Q: The target is a bacterial arginyl-tRNA synthetase, with this sequence: MLLNVSYTDKRITKKIDEAVGKPFTLKERWAMGGIGSPKLFITETSIGIRNLLILDNNLDQCNIELRPRGIILRFRSLLETYALVIPFYKLTLYKGDIGIYSIYRDHYYVKVKADTKAIQKFFIKLQNYKADNAPTSIDDL
The binder is an 81-residue minibinder that starts as: SLEEIVEANAGLSPEERLKILLQAAIEEGVFKNPEKREELAALIREVLGEEQEGKARFLADIVGQPDAEEAFAEFLEILNQ

In silico complex, binder last:
């Protein structure tokens, strides 16, 4: 689910929260050592996302926010912010080439540089959280 | 200054130093000045160090929010439990 999240809209917020859960509390975020990635530099994307990024002046960057049941990958296009909202049951993460992480939801994908310890540590945390907390059946959604 | 507070408490644990720093930041009205917010974010990173970079980034993101002062007051309550 790719959404324009440039301004507060209760309907958009509700759709996101229903898909991936509500934001973690401050206590939970502290206990988890933070829930957001460092700035990620994009190396490749699916066509729909590339068409948005091409409109910007080469700021091929995104960040990932962890939610209880999935992630939100955010990037900018012109003056707007877009969110790729990915429930864990639709999320595929894998390490491709050396120093590259690939993030998939259906036909959407983003590939990012993962060449710092901070970025690698975040992806390890994300993979561990997904393994421990992702639903094992659709009924857990 | 907040920098002086950080230096004066260098012998304390990172969490204790963070509590003192955040209490002083609220008392000094740091959240009413964008330049002082940026300095606070840098000091939070210094206090927590590279081993706690994720926690530092989490708190630095809060520093930039419109409701930062309320969020940090709530966070101090959590740290004091």
């Amino acid at each position: 689910m790719l959404l324009n999240v440039s301004y507060t809209d209760k309907r958009i917020t509700k759709k996101i929260d229903e898909a991936v859960g509500k934001p973690f509390t401050l206590k939970e975020r502290w206990a988890m050592g933070g829930i957001g990635s460092p700035k990620l530099f994009i190396t490749e994307t699916s066509i729909g996302i590339r068409n948005l990024l091409i409109l910007d002046n080469n700021l091929d960057q995104c960040n990932i926010e962890l939610r209880p049941r999935g992630i939100i990958l955010r990037f900018r296009s012109l003056l707007e912010t877009y969110a790729l909202v990915i429930p864990f049951y639709k999320l595929t993460l894998y390490k491709g080439d050396i120093g590259i992480y690939s993030i998939y939801r259906d036909h959407y994908y983003v590939k990012v540089k993962a060449d710092t310890k901070a970025i690698q540590k975040f992806f390890i945390k994300l993979q561990n959280y997904k393994a421990d907390n992702a639903p094992t059946s659709i009924d857990d959604l | 200054s907040l920098e002086e507070i950080v230096e004066a408490n260098a012998g304390l644990s990172p969490e204790e130093r963070l509590k003192i720093l955040l209490q002083a930041a609220i008392e000094e009205g740091v959240f009413k000045n964008p330049e002082k917010r940026e300095e606070l974010a840098a000091l939070i990173r210094e206090v927590l160090g590279e081993e706690q970079e994720g926690k530092a980034r989490f708190l630095a993101d809060i520093v930039g929010q419109p409701d930062a002062e309320e969020a940090f007051a709530e966070f101090l309550e959590i740290l004091n439990q």
Where does it sit?

A: It covers the target's helical residues L26, K27, R29, W30 and A31, loop residues G33, G34, G36, S37 and P38, and a second helical patch at K117, A118 and K121. All structures and outcomes here come from computation, not measurement.

Q: Each round edits the best binder so far, the parent sequence. What does E3R/F72M do?

A: It ranks far higher and becomes the parent sequence. Neither position, in binder helices 1 and 5, holds a steady target contact before or after, so contacts don't explain the gain.

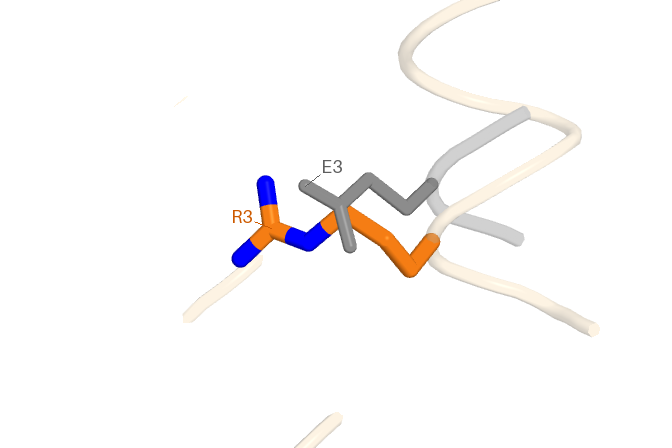
E3R has no target residue near enough to draw; close-ups show old side chains in gray, new ones in orange and target residues in blue. Only one of the repeated predictions is pictured each time, with dashes for its possible hydrogen bonds; a bond that most other predictions lack is treated as absent in the text.

Q: What about L48G/E53D?

A: It ranks far lower. In the parent sequence, L48 in helix 3 grazes target W30, and E53 in helix 4 rests on target A118. The variant cannot be placed reliably, perhaps because glycine and aspartate both favor helices less.

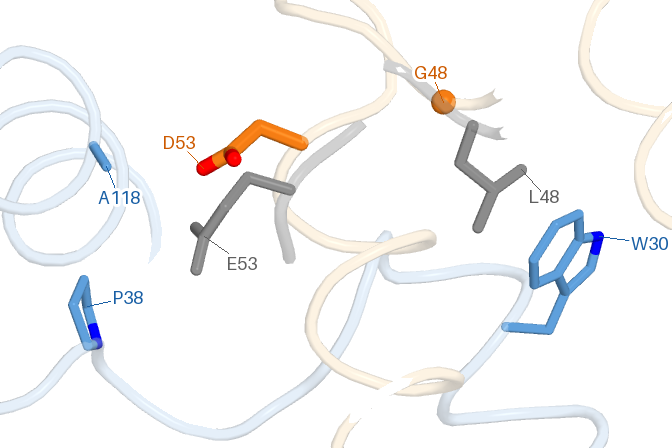
L48G/E53D is shown with target W30, P38 and A118.

Q: And G54R/I78D?

A: This is predicted to be very harmful, leaving the binding position uncertain. G54 in helix 4 skims target G33 and G34, where arginine may not fit. I78 in helix 5 lies against target L26 and K27, where aspartate would replace a nonpolar contact with a charge.

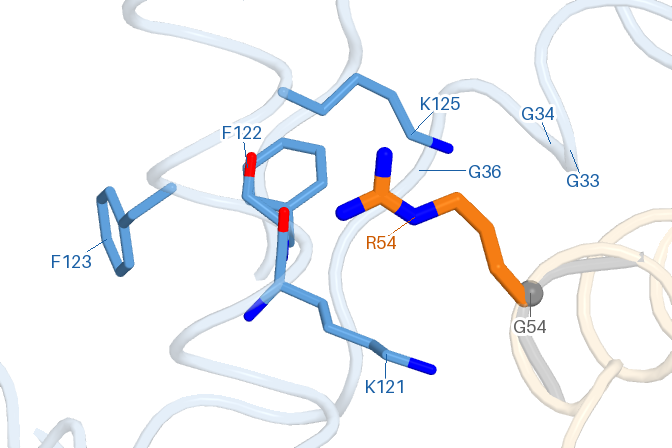
G54R is laid onto the earlier design's pose near target G33, G34, G36 and K121.

Q: How does F58Y/E74I fare?

A: It ranks much lower, with no dependable pose. F58 in helix 4 nestles among target L26, R29 and W30, while E74 in helix 5 meets L26. Tyrosine's hydroxyl may be hard to accommodate there, though neither swap is isolated.

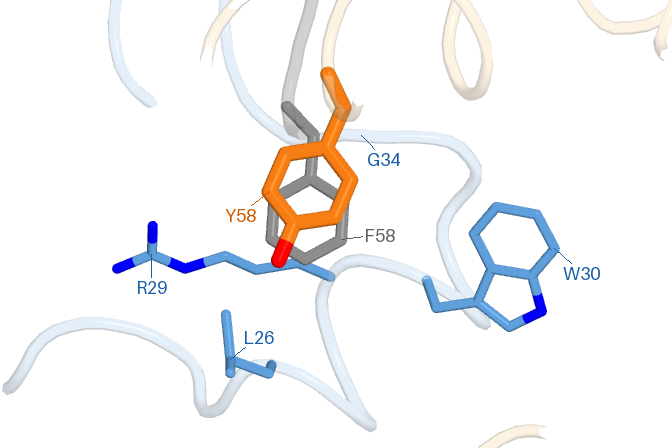
F58Y is shown with target L26, R29, W30 and G34.

Q: What happens with G54F/I78Y?

A: It is predicted to destabilize the complex greatly, and no clear pose emerges. Both large replacements for binder G54 may crowd target G33 and G34, but each comes with a change at binder I78, which could also be responsible.

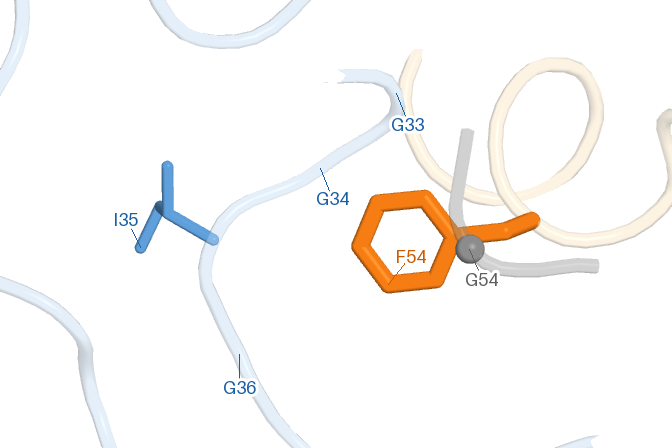
G54F appears beside the target loop from G33 to G36.

Q: And A71L/F75M?

A: It ranks higher, and both helix 5 swaps are kept. A71 only brushes target L26, whereas the longer leucine packs against it. Methionine preserves F75's contact with target W30. Fuller nonpolar packing plausibly helps, though the credit belongs to the pair.

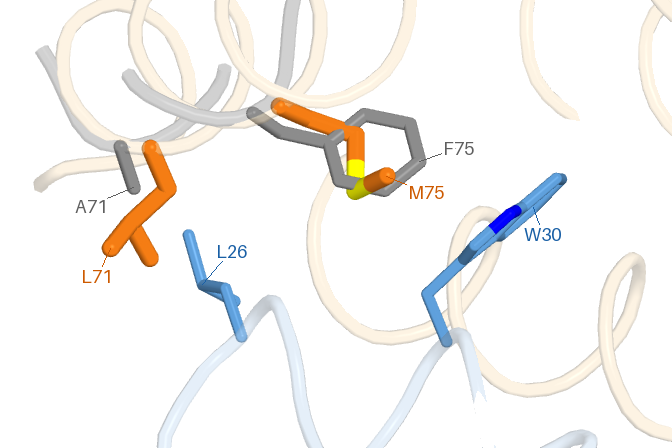
A71L/F75M is shown with target L26 and W30.

Q: What does R57E/M75L do?

A: It is predicted to be very harmful. R57 in helix 4 hydrogen-bonds to the backbone of target G36 and S37 and lies against S37 and P38. Glutamate keeps none of this, and binder K55 also loses its backbone hydrogen bond to target G33. L75 still reaches target W30, suggesting the trouble lies at the loop.

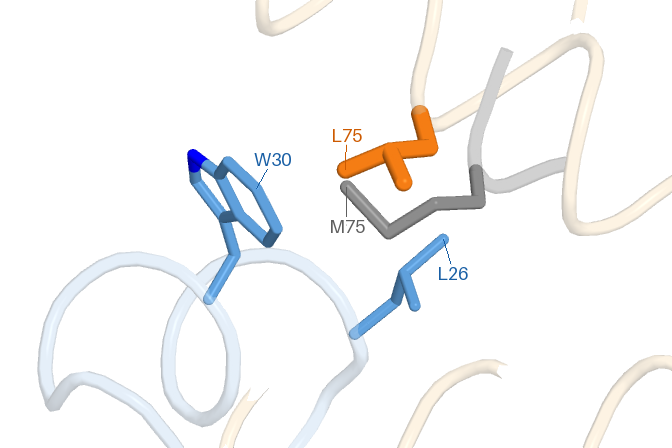
M75L is shown with target L26 and W30.

Q: How about R57F/E74V?

A: That ranks far lower. Valine maintains the contact with target L26, but F57 has no steady hold on the loop. Its ring offers bulk without arginine's hydrogen-bond donors.

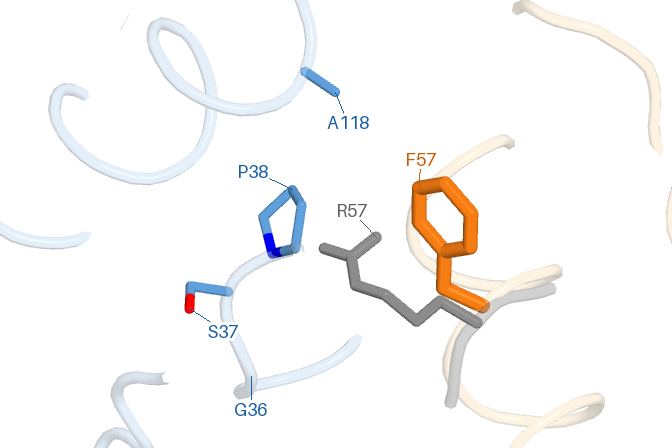
R57F appears with target G36, S37, P38 and A118.

Q: And R57G/L71V?

A: The pair is predicted to destabilize the complex strongly. V71 still touches target L26, while glycine gives up the loop contacts and may also loosen binder helix 4.

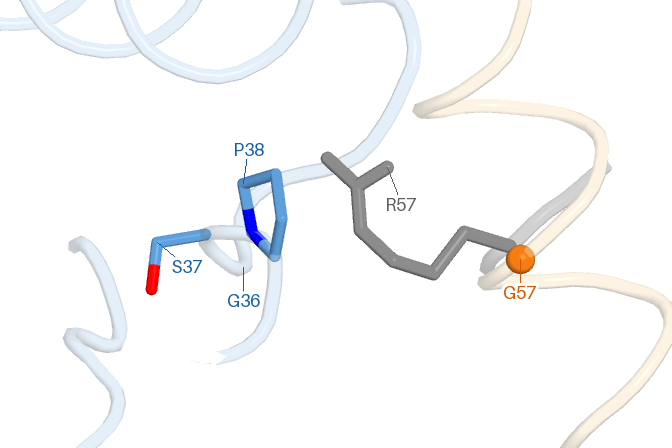
R57G is shown beside target G36, S37 and P38.

Q: Where does R57Q/E74R land?

A: It ranks far below the parent sequence. R74 stays against target L26, but Q57 loses the loop. Glutamine can donate hydrogen bonds, so arginine's reach or charge may matter too.

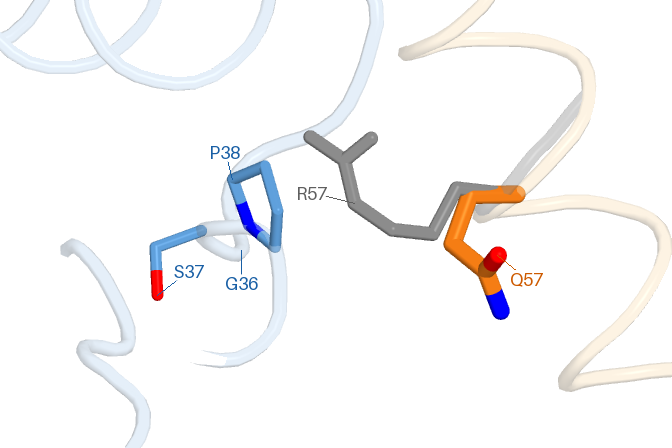
R57Q is shown beside target G36, S37 and P38.

Q: What about K55I/R57N?

A: It ranks far lower, with no reliable placement. K55 in helix 4 normally lies on target W30 and G33, bonding backbone to backbone with G33. Branched isoleucine may suit the helix poorly, and asparagine is probably too short to replace R57.

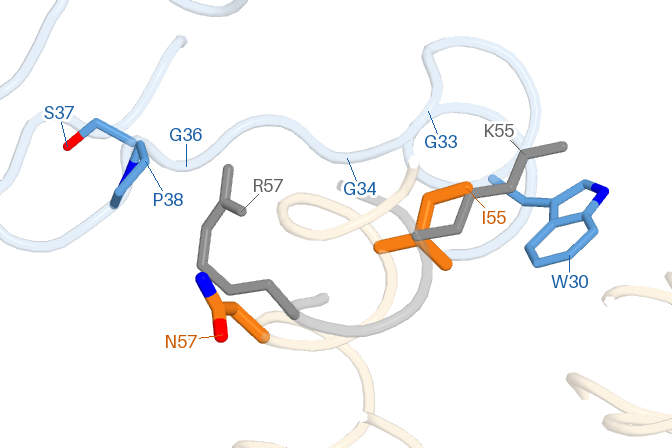
K55I/R57N appears with target W30, G33, G36, S37 and P38.

Q: And K55Y/E74I?

A: These swaps are predicted to be very harmful. Yet tyrosine retains lysine's contacts with target W30 and G33, including the backbone bond, and isoleucine still meets target L26. The contacts leave this drop unexplained.

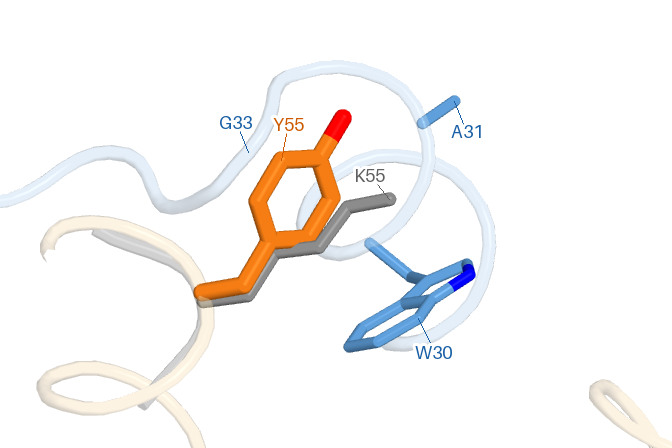
K55Y is shown with target W30, A31 and G33.

Q: How does R57E/F58L compare?

A: It ranks lower. E57 again lets go of the loop, and L58 keeps target R29 and W30 but loses L26 and G34, probably because it is smaller than phenylalanine. The contacts don't show why this falls less than R57E/M75L.

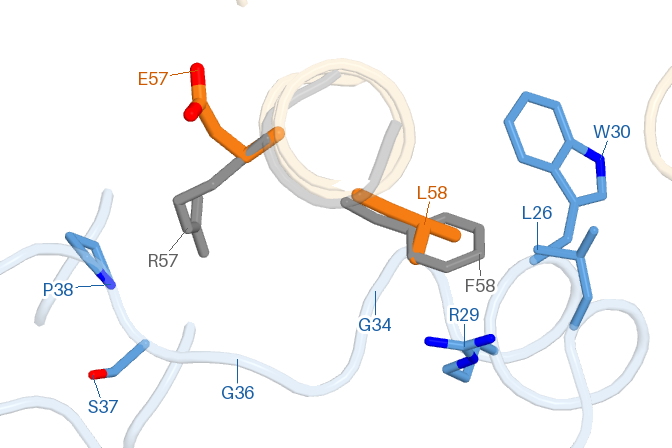
R57E/F58L appears with target L26, R29, W30, G34 and G36 to P38.

Q: What comes of F58Q/L59I?

A: It is predicted to destabilize the complex greatly. Glutamine touches target R29 and G34 and gains a hydrogen bond to the backbone of target I35, but abandons L26 and W30. Binder position 59 stays on W30. The new bond apparently cannot repay the lost aromatic packing.

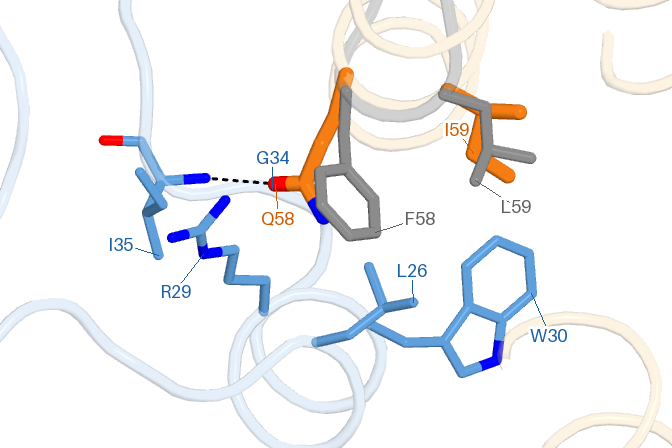
F58Q/L59I is shown with target L26, R29, W30, G34 and I35.

Q: And E51D/F58I?

A: This ranks lower. Position 51, in a binder loop, only grazes target K121 either way. I58 loses target L26, which binder I62 picks up. Binder K55 loses its bond to target G33, and R57 its bond to target G36 and contact with P38. The F58 ring may help position its neighbors.

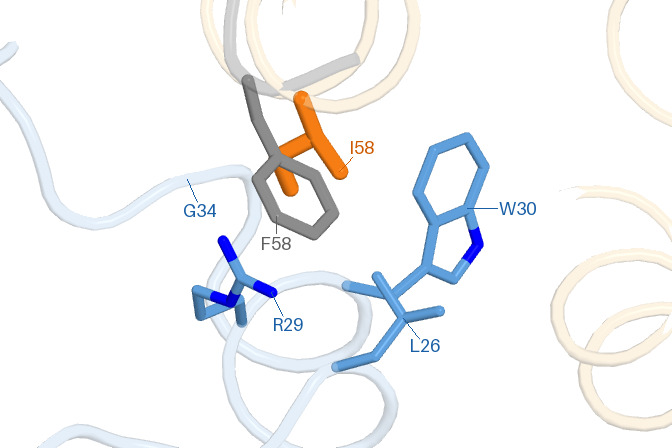
F58I is shown with target L26, R29, W30 and G34.

Q: What does K55R/G64A do?

A: It is predicted to be helpful and becomes the parent sequence. Arginine keeps lysine's contacts and adds a hydrogen bond to the backbone of target W30, although binder L59 slips off W30. Position 64 has no steady target contact either way, but alanine may firm up helix 4. Either swap could contribute.

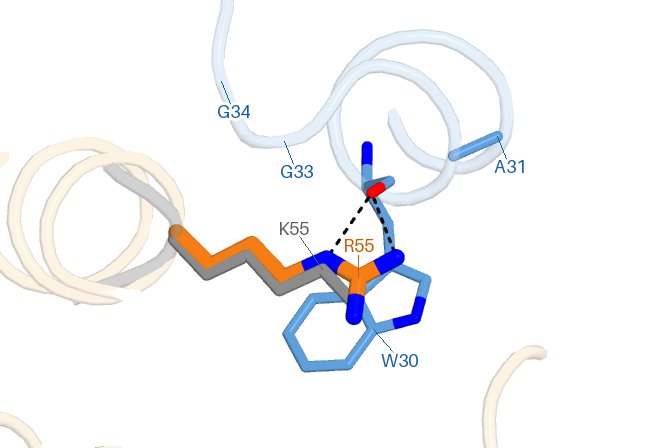
K55R appears with target W30, A31, G33 and G34.

Q: How about L18W/M75V?

A: It ranks much lower. Position 18 in helix 2 still meets target W30. M75 spans target L26 and W30 in the parent sequence, whereas valine merely brushes L26, possibly leaving a gap. Binder L59 regains W30, while binder E53 loses target A118.

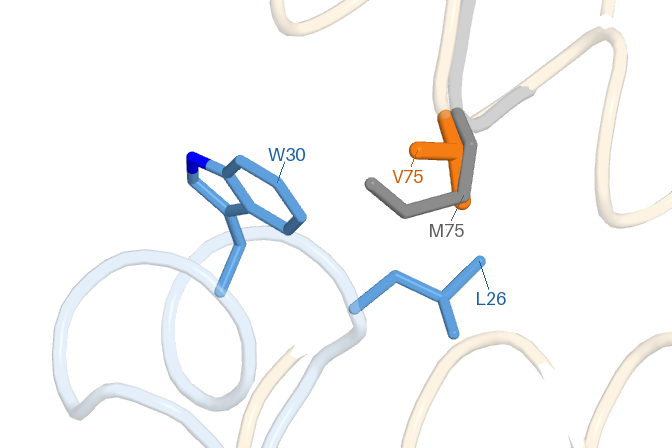
M75V is shown with target L26 and W30.

Q: And E51I/R55Q?

A: The pair is predicted to be very harmful. Glutamine keeps arginine's contacts, I51 makes a backbone hydrogen bond to target K121, and binder L59 regains target W30. Only binder E53's contact with target A118 disappears, so contacts explain little. Removing two charges may matter.

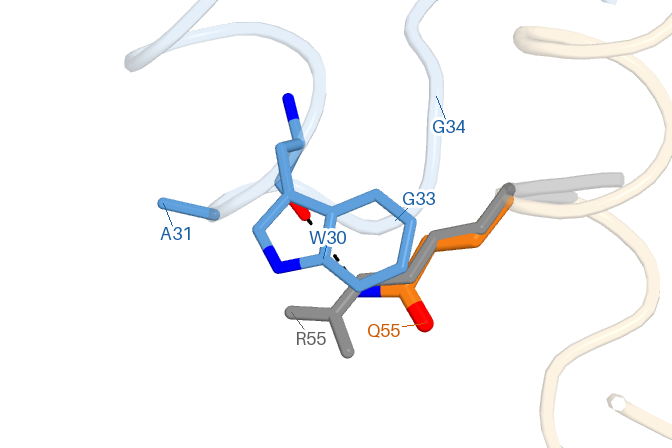
R55Q appears with target W30, A31, G33 and G34.

Q: Which design is best overall?

A: The one carrying E3R/K55R/G64A/A71L/F72M/F75M ranks far higher than the start and has a confidently predicted interface: SLREIVEANAGLSPEERLKILLQAAIEEGVFKNPEKREELAALIREVLGEEQEGRARFLADIVAQPDAEELMAEMLEILNQ

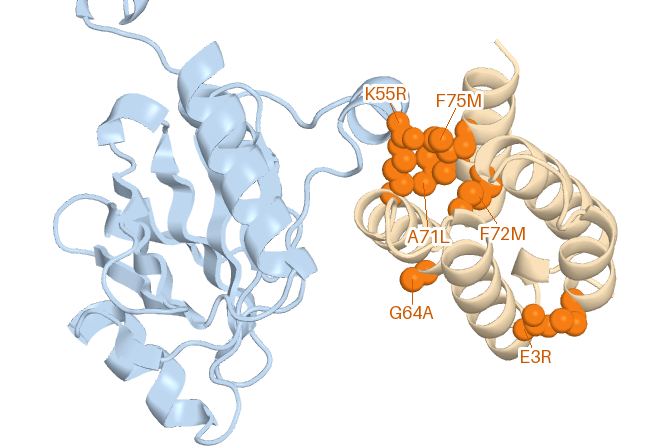
The final complex shows the target in pale blue, the binder in pale orange and the changed side chains as orange spheres.

Q: What does this target want from a binder?

A: The predictions favor a nonpolar surface around target L26 and W30, built from binder L18, aromatic F58, long and flexible M75, I78 and L79. They also favor arginine at binder positions 55 and 57, hydrogen-bonding to the target backbone at W30 and G36.

Because the swaps come in pairs, each position's preference is an inference. With that caution, the predictions argue against replacing binder R57 or F58, adding bulk at G54, shortening M75 to valine, or putting aspartate or tyrosine at position 78.